Antibody mutations at the helical face of a bacterial toxin

A phenylalanine projects from a helix of the target, a bacterial toxin, and meets both the heavy chain (HC) and the light chain (LC) of an antibody Fv.

Target: MAGYNLSSKAAADLESIYEYTILQFGLEQARGYLFGLHERFQALAAHPTQGRRADELAPGLRRVEYQSHIVFYISMDNGIRIVRVLHQRMDVTRHL

Starting design: VH: EVTLKESGPALVKPTQTLTLTCTFSGFSLDFLKIHVGWIRQPPGKALEWLANINGKDKKSYNPSLKNRLTISKDTSKNQVVLTMTNMDPVDTATYYCARGLFGIFDVWGQGTMVTVSS VL: DIQMTQSPSSLSASVGDRVTITCLASEDISNDLAWYQQKPGKAPKLLIYAASSLRSGVPSRFSGSGSGTDYTLTISSLQPEDFATYYCQQYKNNPLTFGGGTKVEIK

Computed backbone of the complex, before any changes:
Amino acid sequence: MAGYNLSSKAAADLESIYEYTILQFGLEQARGYLFGLHERFQALAAHPTQGRRADELAPGLRRVEYQSHIVFYISMDNGIRIVRVLHQRMDVTRHL
Amino acid sequence: EVTLKESGPALVKPTQTLTLTCTFSGFSLDFLKIHVGWIRQPPGKALEWLANINGKDKKSYNPSLKNRLTISKDTSKNQVVLTMTNMDPVDTATYYCARGLFGIFDVWGQGTMVTVSS
Amino acid sequence: DIQMTQSPSSLSASVGDRVTITCLASEDISNDLAWYQQKPGKAPKLLIYAASSLRSGVPSRFSGSGSGTDYTLTISSLQPEDFATYYCQQYKNNPLTFGGGTKVEIK
């Protein structure tokens, strides 16, 4: 099973998503959502080309949707690096 | 590849201390709430959770065994170590290490059989 | 501690059968329930988390349901590779606890 790592900004994004989801939907929903993101990251690591190319935003960048969020990542020799995890309604150019 | 592998003695005498090492690769304990845990299974019996440790060195133990268990990690070697004191024949089991999130174990090692016998 | 009671402890079934396994928690676990499959001599494999969420790569014939204290694993059409022992596990509170297991055998 190929692996993933997180940029420091992506790690902060995940902490913010967890806290927000707890406040809006409760702990059980937040745990399910983050576990689902974890599973998506592992799937992307196994098949890095499955995401849509986003080279217009940064060289080598790819993106996929997961429920209310967009996962931005790049390929690595032995997996992927998660660059950001942003809400779908955010202005991507401001936050990348 | 995400992998975990248990290593340690196959045979332990009663009262001895068991030390088991879980060597993992393909992931980091840096992700929010990722942990490594130890679970054992006596032959023909149910699974029993022993202990968890996460990347921030937060540890939790099965309270029925906590005075006998110590869990630690060496992140430079990608290892998690379980020590269990005062072994008894009832502790004979297959011991697994597993990666988890929120107490859910999504990747398991192959397990190592430990027999406690005179 | 939260006790998990699985039933039945074993069952015999034929390929194509619908199989239902029950897991009862001693107190409300708020869908913090996982199901694992274990074949002889192998480590458990996670099938379902959050009571009903299917892990990526697990066949759709597996489903989970229930709430509160009562949970069910269903295999809609049993396949030869499904003969195994199944465990539920709660992760609401420490200690993490498993059910006693349900062995599914070929009839």

Numbering runs sequentially along each chain, and antibody residues are marked HC or LC. That phenylalanine, target Phe35, initially lies against HC Leu101, HC Ile104, LC Leu46 and LC Tyr49. Every structure and every effect on binding here is computed, not measured. Each variant is made from, and compared with, the current lead, which at first is the starting design.

1. What does tryptophan in place of HC Phe102, with glutamine in place of LC Ser30, do to binding? It greatly weakens predicted binding. HC Phe102, in CDR-H3, rests against target Tyr18, Arg31 and Leu34, while LC Ser30, in CDR-L1, only grazes target Glu28. The variant has no reliable modelled placement, and neither mutation can be blamed alone.

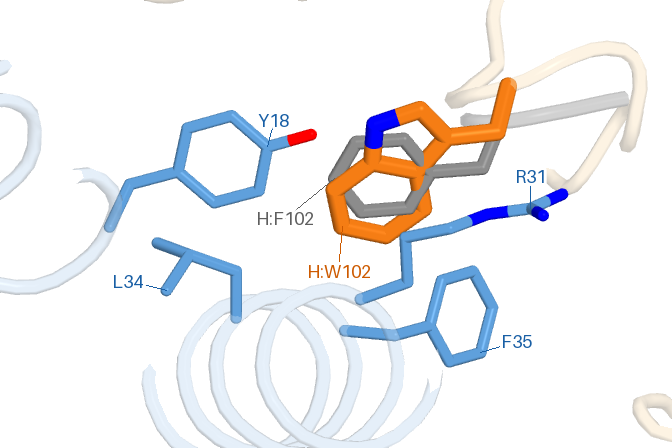
Tryptophan (orange) in place of HC Phe102 (gray), with target Tyr18, Arg31, Leu34 and Phe35 (blue). Here and below, any dashes link polar atoms that lie close in one sampled model; the discussion ignores those that don't recur across predictions.

2. Is glutamine in place of HC Phe102, with alanine in place of LC Asp32, likely to strengthen binding? No, it is predicted to weaken it. The pair removes the aromatic ring and a CDR-L1 salt bridge to target Arg31. Either loss could matter, but the new arrangement is too uncertain to interpret.

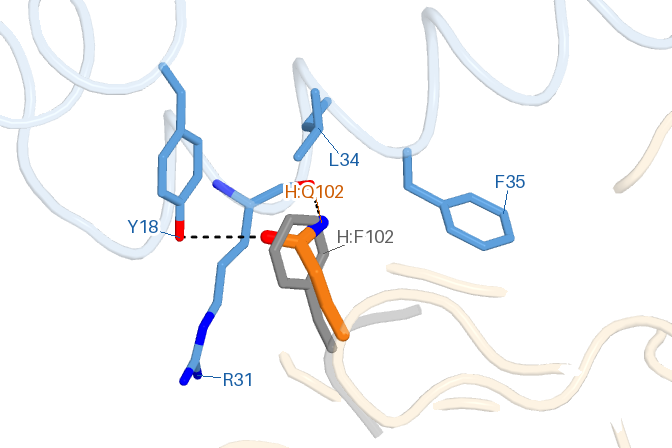
Glutamine in place of HC Phe102, with target Tyr18, Arg31, Leu34 and Phe35.

3. Is proline in place of HC Leu32 a gain or a loss? A large predicted gain, and this variant becomes the current lead. The CDR-H1 leucine touches target Glu15 and Tyr18, whereas proline meets target Leu14, Glu15 and Leu34. Next door, HC Phe31 gains contact with target Tyr4, Leu34 and Phe41. Proline restricts the backbone, which may shape the loop so that the neighbouring ring sits deeper among hydrophobic residues.

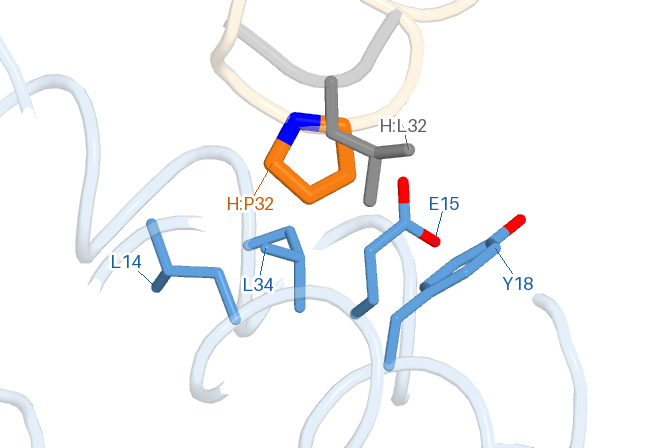
Proline in place of HC Leu32, with target Leu14, Glu15, Tyr18 and Leu34.

4. What does tyrosine in place of HC Lys56, with isoleucine in place of LC Tyr49, do to binding? It weakens modelled binding. The CDR-H2 lysine forms a salt bridge with target Glu15, which tyrosine scarcely reaches. At framework position LC 49, isoleucine still touches target Phe35. The lost charge pair is a plausible cause, though the mutations are not separated.

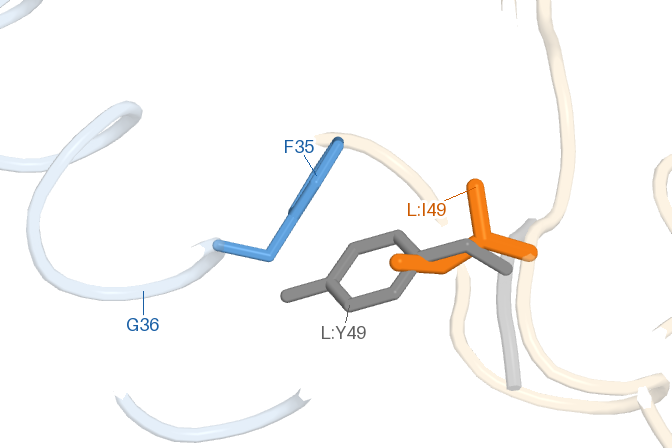
Isoleucine in place of LC Tyr49, with target Phe35 and Gly36.

5. Is tryptophan in place of HC Phe102, on its own, likely to strengthen binding? No, predicted binding falls sharply. Tryptophan keeps contact with target Arg31 and Leu34 but trades Tyr18 for Phe35. Since it remains aromatic and engaged, the larger ring may simply be the wrong shape for this space.

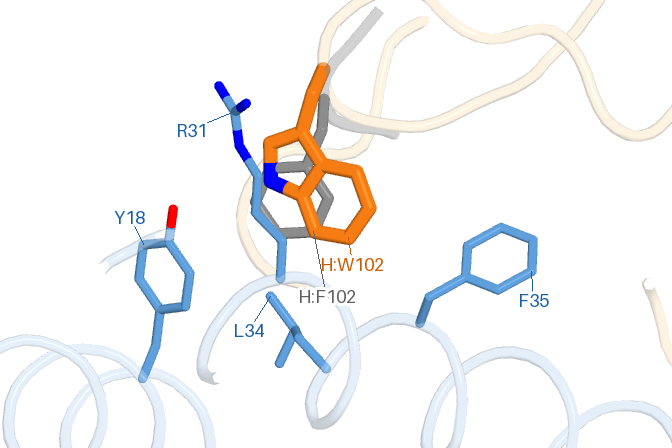
Tryptophan in place of HC Phe102, with target Tyr18, Arg31, Leu34 and Phe35.

6. Would you call arginine in place of HC Phe31, with isoleucine in place of LC Tyr91, a gain or a loss? A large computed loss, with no dependable bound structure. HC Phe31 nestles among target Tyr4, Leu6, Leu14, Leu34, His38 and Phe41, while LC Tyr91, in CDR-L3, merely brushes target Arg31. A charge probably suits that largely nonpolar pocket poorly, although the LC mutation may contribute.

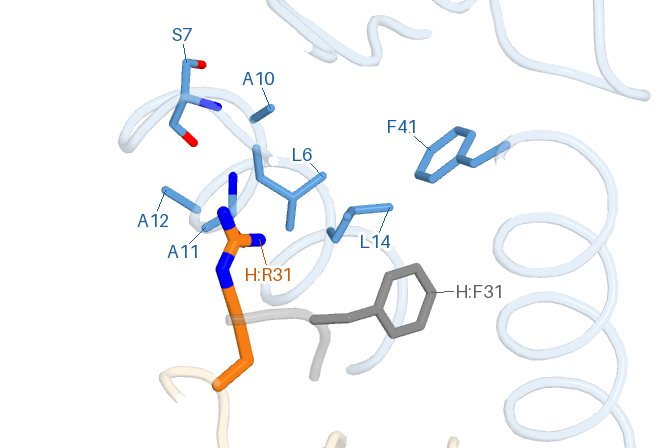
Arginine in place of HC Phe31, laid onto the earlier design's pose, with target residues including Leu6, Ala11, Leu14 and Phe41.

7. What does proline in place of LC Arg55 do to binding? It is expected to weaken it. The CDR-L2 arginine forms a salt bridge with target Glu39, which proline hardly contacts. Losing a polar partner for that carboxylate seems to outweigh a new contact between HC Ser28 and target Asn5.

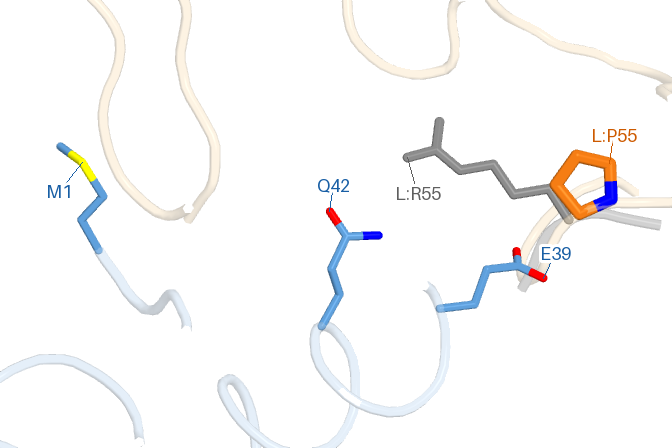
Proline in place of LC Arg55, with target Met1, Glu39 and Gln42.

8. Is glutamate in place of HC Ile104 likely to strengthen binding? No, modelled binding is far weaker. The CDR-H3 isoleucine lies against target Phe35, and glutamate all but loses that contact. A carboxylate is presumably a poor cover for a nonpolar ring. New contacts at the HC amino terminus, including backbone hydrogen bonds to target Met1 and Ala2, do not compensate.

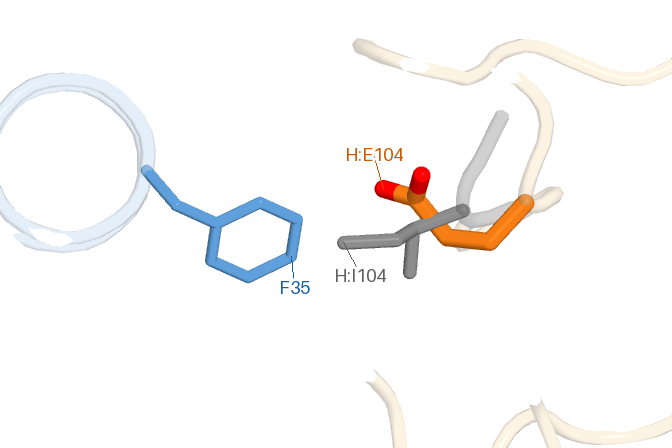
Glutamate in place of HC Ile104, with target Phe35.

9. Is isoleucine in place of HC Leu101 a gain or a loss, in your view? A predicted loss. This CDR-H3 leucine spans target Phe35 and His38, but isoleucine reaches only Phe35. HC Ile34 and HC Arg99 now lean on target His38 without making up the difference, so where the side chain branches appears to matter.

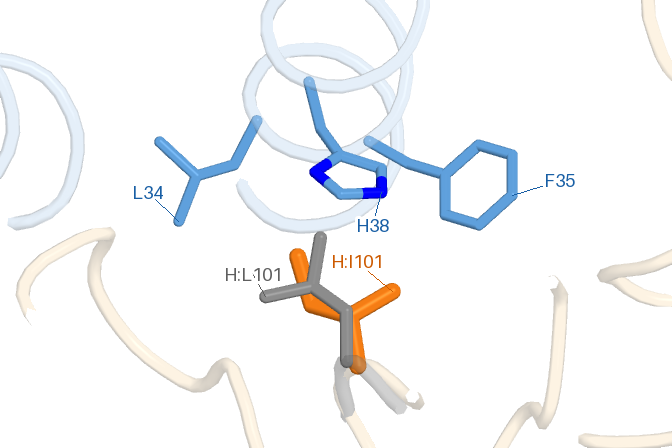
Isoleucine in place of HC Leu101, with target Leu34, Phe35 and His38.

10. What does tyrosine in place of HC Lys33 do to binding? It weakens computed binding. Both side chains rest on target Tyr18 from CDR-H1, and the variant even adds contacts elsewhere, such as HC Pro32 with target Ala11. The contacts do not explain this result.

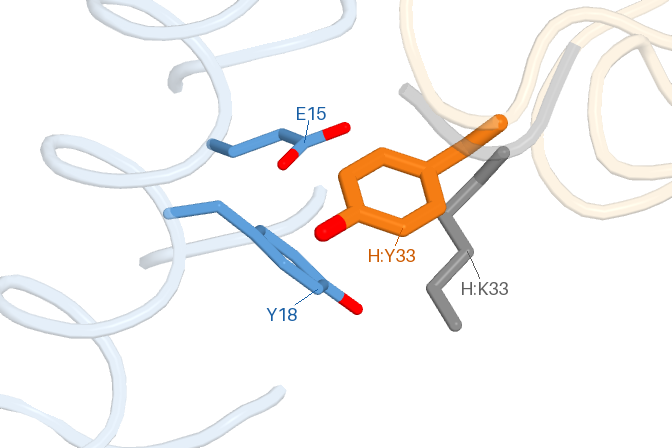
Tyrosine in place of HC Lys33, with target Glu15 and Tyr18.

11. Is methionine in place of HC Ile34 likely to strengthen binding? Yes, the predicted gain is large, and the variant becomes the current lead. Isoleucine at this CDR-H1 position has no consistent contact with the toxin, whereas methionine settles against target His38. Its longer, flexible side chain probably supplies the missing reach.

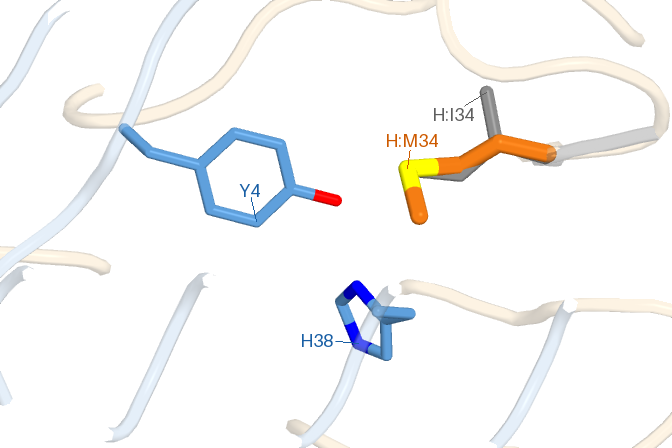
Methionine in place of HC Ile34, with target Tyr4 and His38.

12. Would you call methionine in place of LC Ser30 a gain or a loss? Seemingly neither, as predicted binding is about the same, and serine stays. Both residues only skim target Glu28, suggesting a peripheral position where added length buys little.

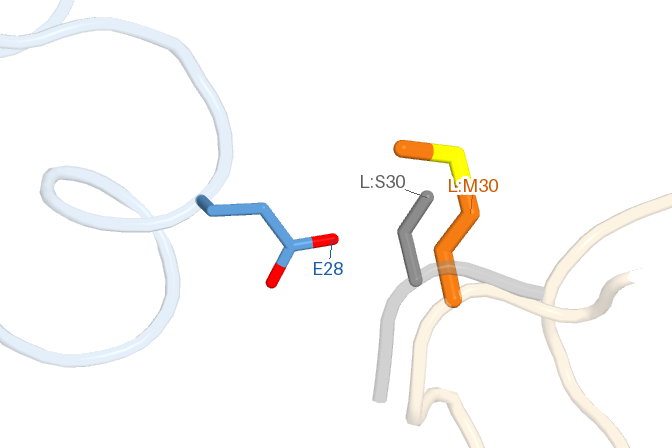
Methionine in place of LC Ser30, with target Glu28.

13. What does glutamate in place of HC Lys33, with histidine in place of LC Arg55, do to binding? It strengthens predicted binding, and both mutations enter the current lead. By now LC Arg55 only grazes target Met1, Glu39 and Gln42, whereas histidine hydrogen-bonds to Glu39. HC Glu33 keeps the contact with target Tyr18. Elsewhere, HC Phe102 reaches target Phe35 and LC Tyr49 reaches target Glu39, while LC Asp32 loses its salt bridge to target Arg31. The new hydrogen bond may help, but the credit belongs to the pair.

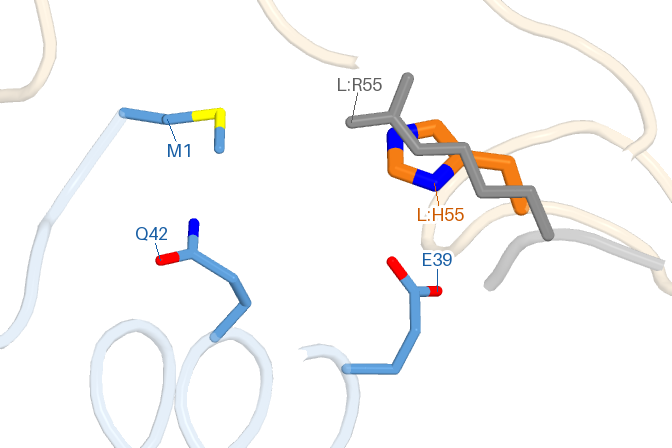
Histidine in place of LC Arg55, with target Met1, Glu39 and Gln42.

14. Is serine in place of HC Asp30 likely to strengthen binding? No, it is modelled as neutral, and aspartate stays. The smaller serine loosens this CDR-H1 contact with target Leu6 and Ala11, which suggests that the contact contributes little.

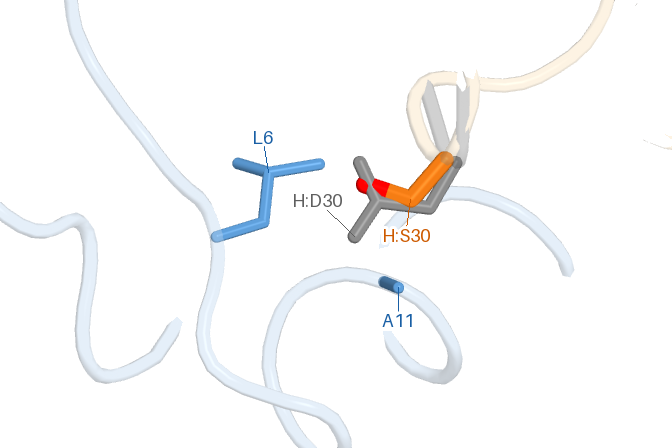
Serine in place of HC Asp30, with target Leu6 and Ala11.

15. Is arginine in place of LC Tyr49 a gain or a loss? The prediction is a wash, so tyrosine stays. Tyrosine touches target Phe35 and Glu39; arginine keeps the first contact and turns the second into a salt bridge. However, LC His55 and LC Ser56 lose their hydrogen bonds to that glutamate, which also ceases to sit near the like-charged HC Asp106. These exchanges may cancel out.

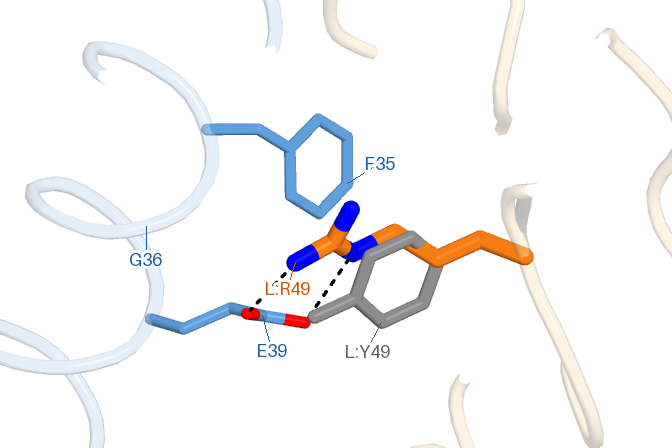
Arginine in place of LC Tyr49, with target Phe35, Gly36 and Glu39.

16. What does asparagine in place of HC Lys56, with tryptophan in place of HC Phe102, do to binding? It greatly weakens computed binding. The salt bridge to target Glu15 disappears, and HC Phe31 loses touch with target Leu6. Tryptophan retains the contacts with target Tyr18, Arg31, Leu34 and Phe35, yet variant 5 suggests that its bulk is costly. Each mutation's share is unresolved.

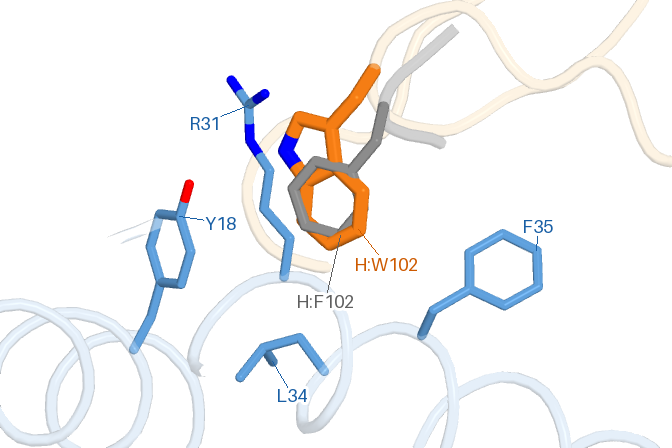
Tryptophan in place of HC Phe102, with target Tyr18, Arg31, Leu34 and Phe35.

17. Is phenylalanine in place of LC Tyr49 likely to strengthen binding? No, predicted binding holds steady, and tyrosine remains. Either ring lies against target Phe35 and Glu39, so the hydroxyl appears dispensable.

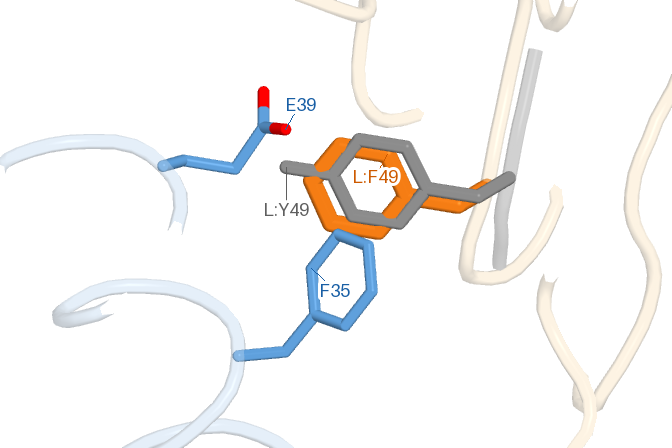
Phenylalanine in place of LC Tyr49, with target Phe35 and Glu39.

18. Would you call aspartate in place of HC Glu33 a gain or a loss? Seemingly neither, as modelled binding hardly moves, and glutamate stays. The shorter acid still rests on target Tyr18 and adds a hydrogen bond to it, while HC Pro32 also reaches that ring. The new bond may only repay the cost of displacing water.

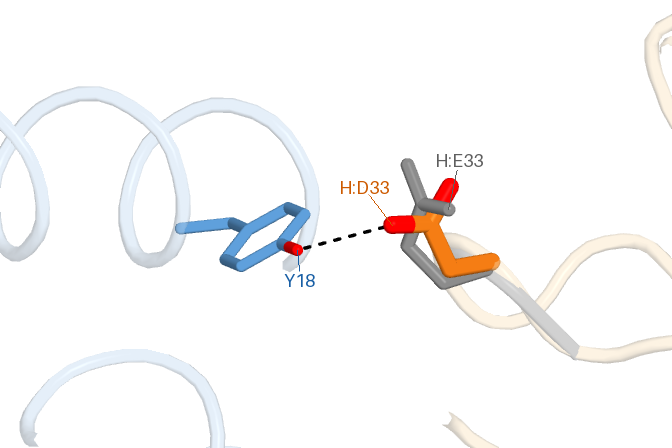
Aspartate in place of HC Glu33, with target Tyr18.

The best design overall is variant 13, predicted to bind far better than the start, with a confidently modelled interface. It carries proline in place of HC Leu32, glutamate in place of HC Lys33, methionine in place of HC Ile34 and histidine in place of LC Arg55.

Final design: VH: EVTLKESGPALVKPTQTLTLTCTFSGFSLDFPEMHVGWIRQPPGKALEWLANINGKDKKSYNPSLKNRLTISKDTSKNQVVLTMTNMDPVDTATYYCARGLFGIFDVWGQGTMVTVSS VL: DIQMTQSPSSLSASVGDRVTITCLASEDISNDLAWYQQKPGKAPKLLIYAASSLHSGVPSRFSGSGSGTDYTLTISSLQPEDFATYYCQQYKNNPLTFGGGTKVEIK

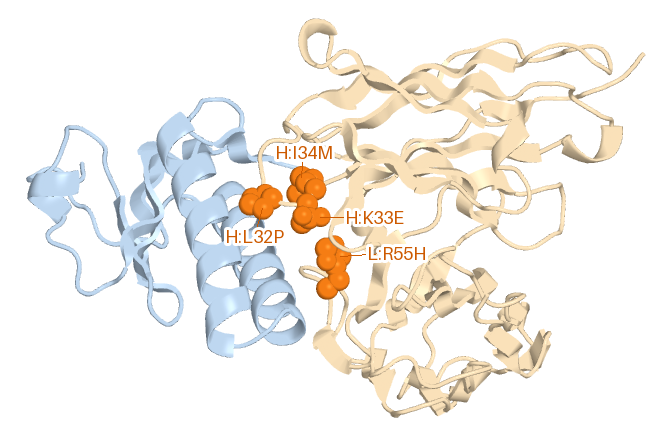
The final complex, with the target in pale blue, the antibody in pale orange and side chains that differ from the start as orange spheres.

The predictions favor a closely fitted hydrophobic core built from CDR-H1 and CDR-H3. In CDR-H1, that means HC Phe31 in the pocket around target Leu14, Leu34 and Phe41, a rigid HC Pro32 beside it, and HC Met34 reaching target His38. In CDR-H3, it means HC Leu101 and HC Ile104 against target Phe35, with HC Phe102 among target Tyr18, Arg31 and Leu34.

Around that core, they favor polar partners for the toxin's acids: HC Lys56 for target Glu15 and LC His55 for target Glu39, though the evidence for both comes from paired mutations. HC 33 accepts either acid, LC 49 accepts tyrosine, phenylalanine or arginine, and the single mutations at HC 30 and LC 30 change little.

They disfavor tryptophan at HC 102, glutamate at HC 104, isoleucine at HC 101, tyrosine at HC 33 and proline at LC 55. Less certainly, they also disfavor replacing HC Phe31 or HC Phe102 with a charged or polar side chain.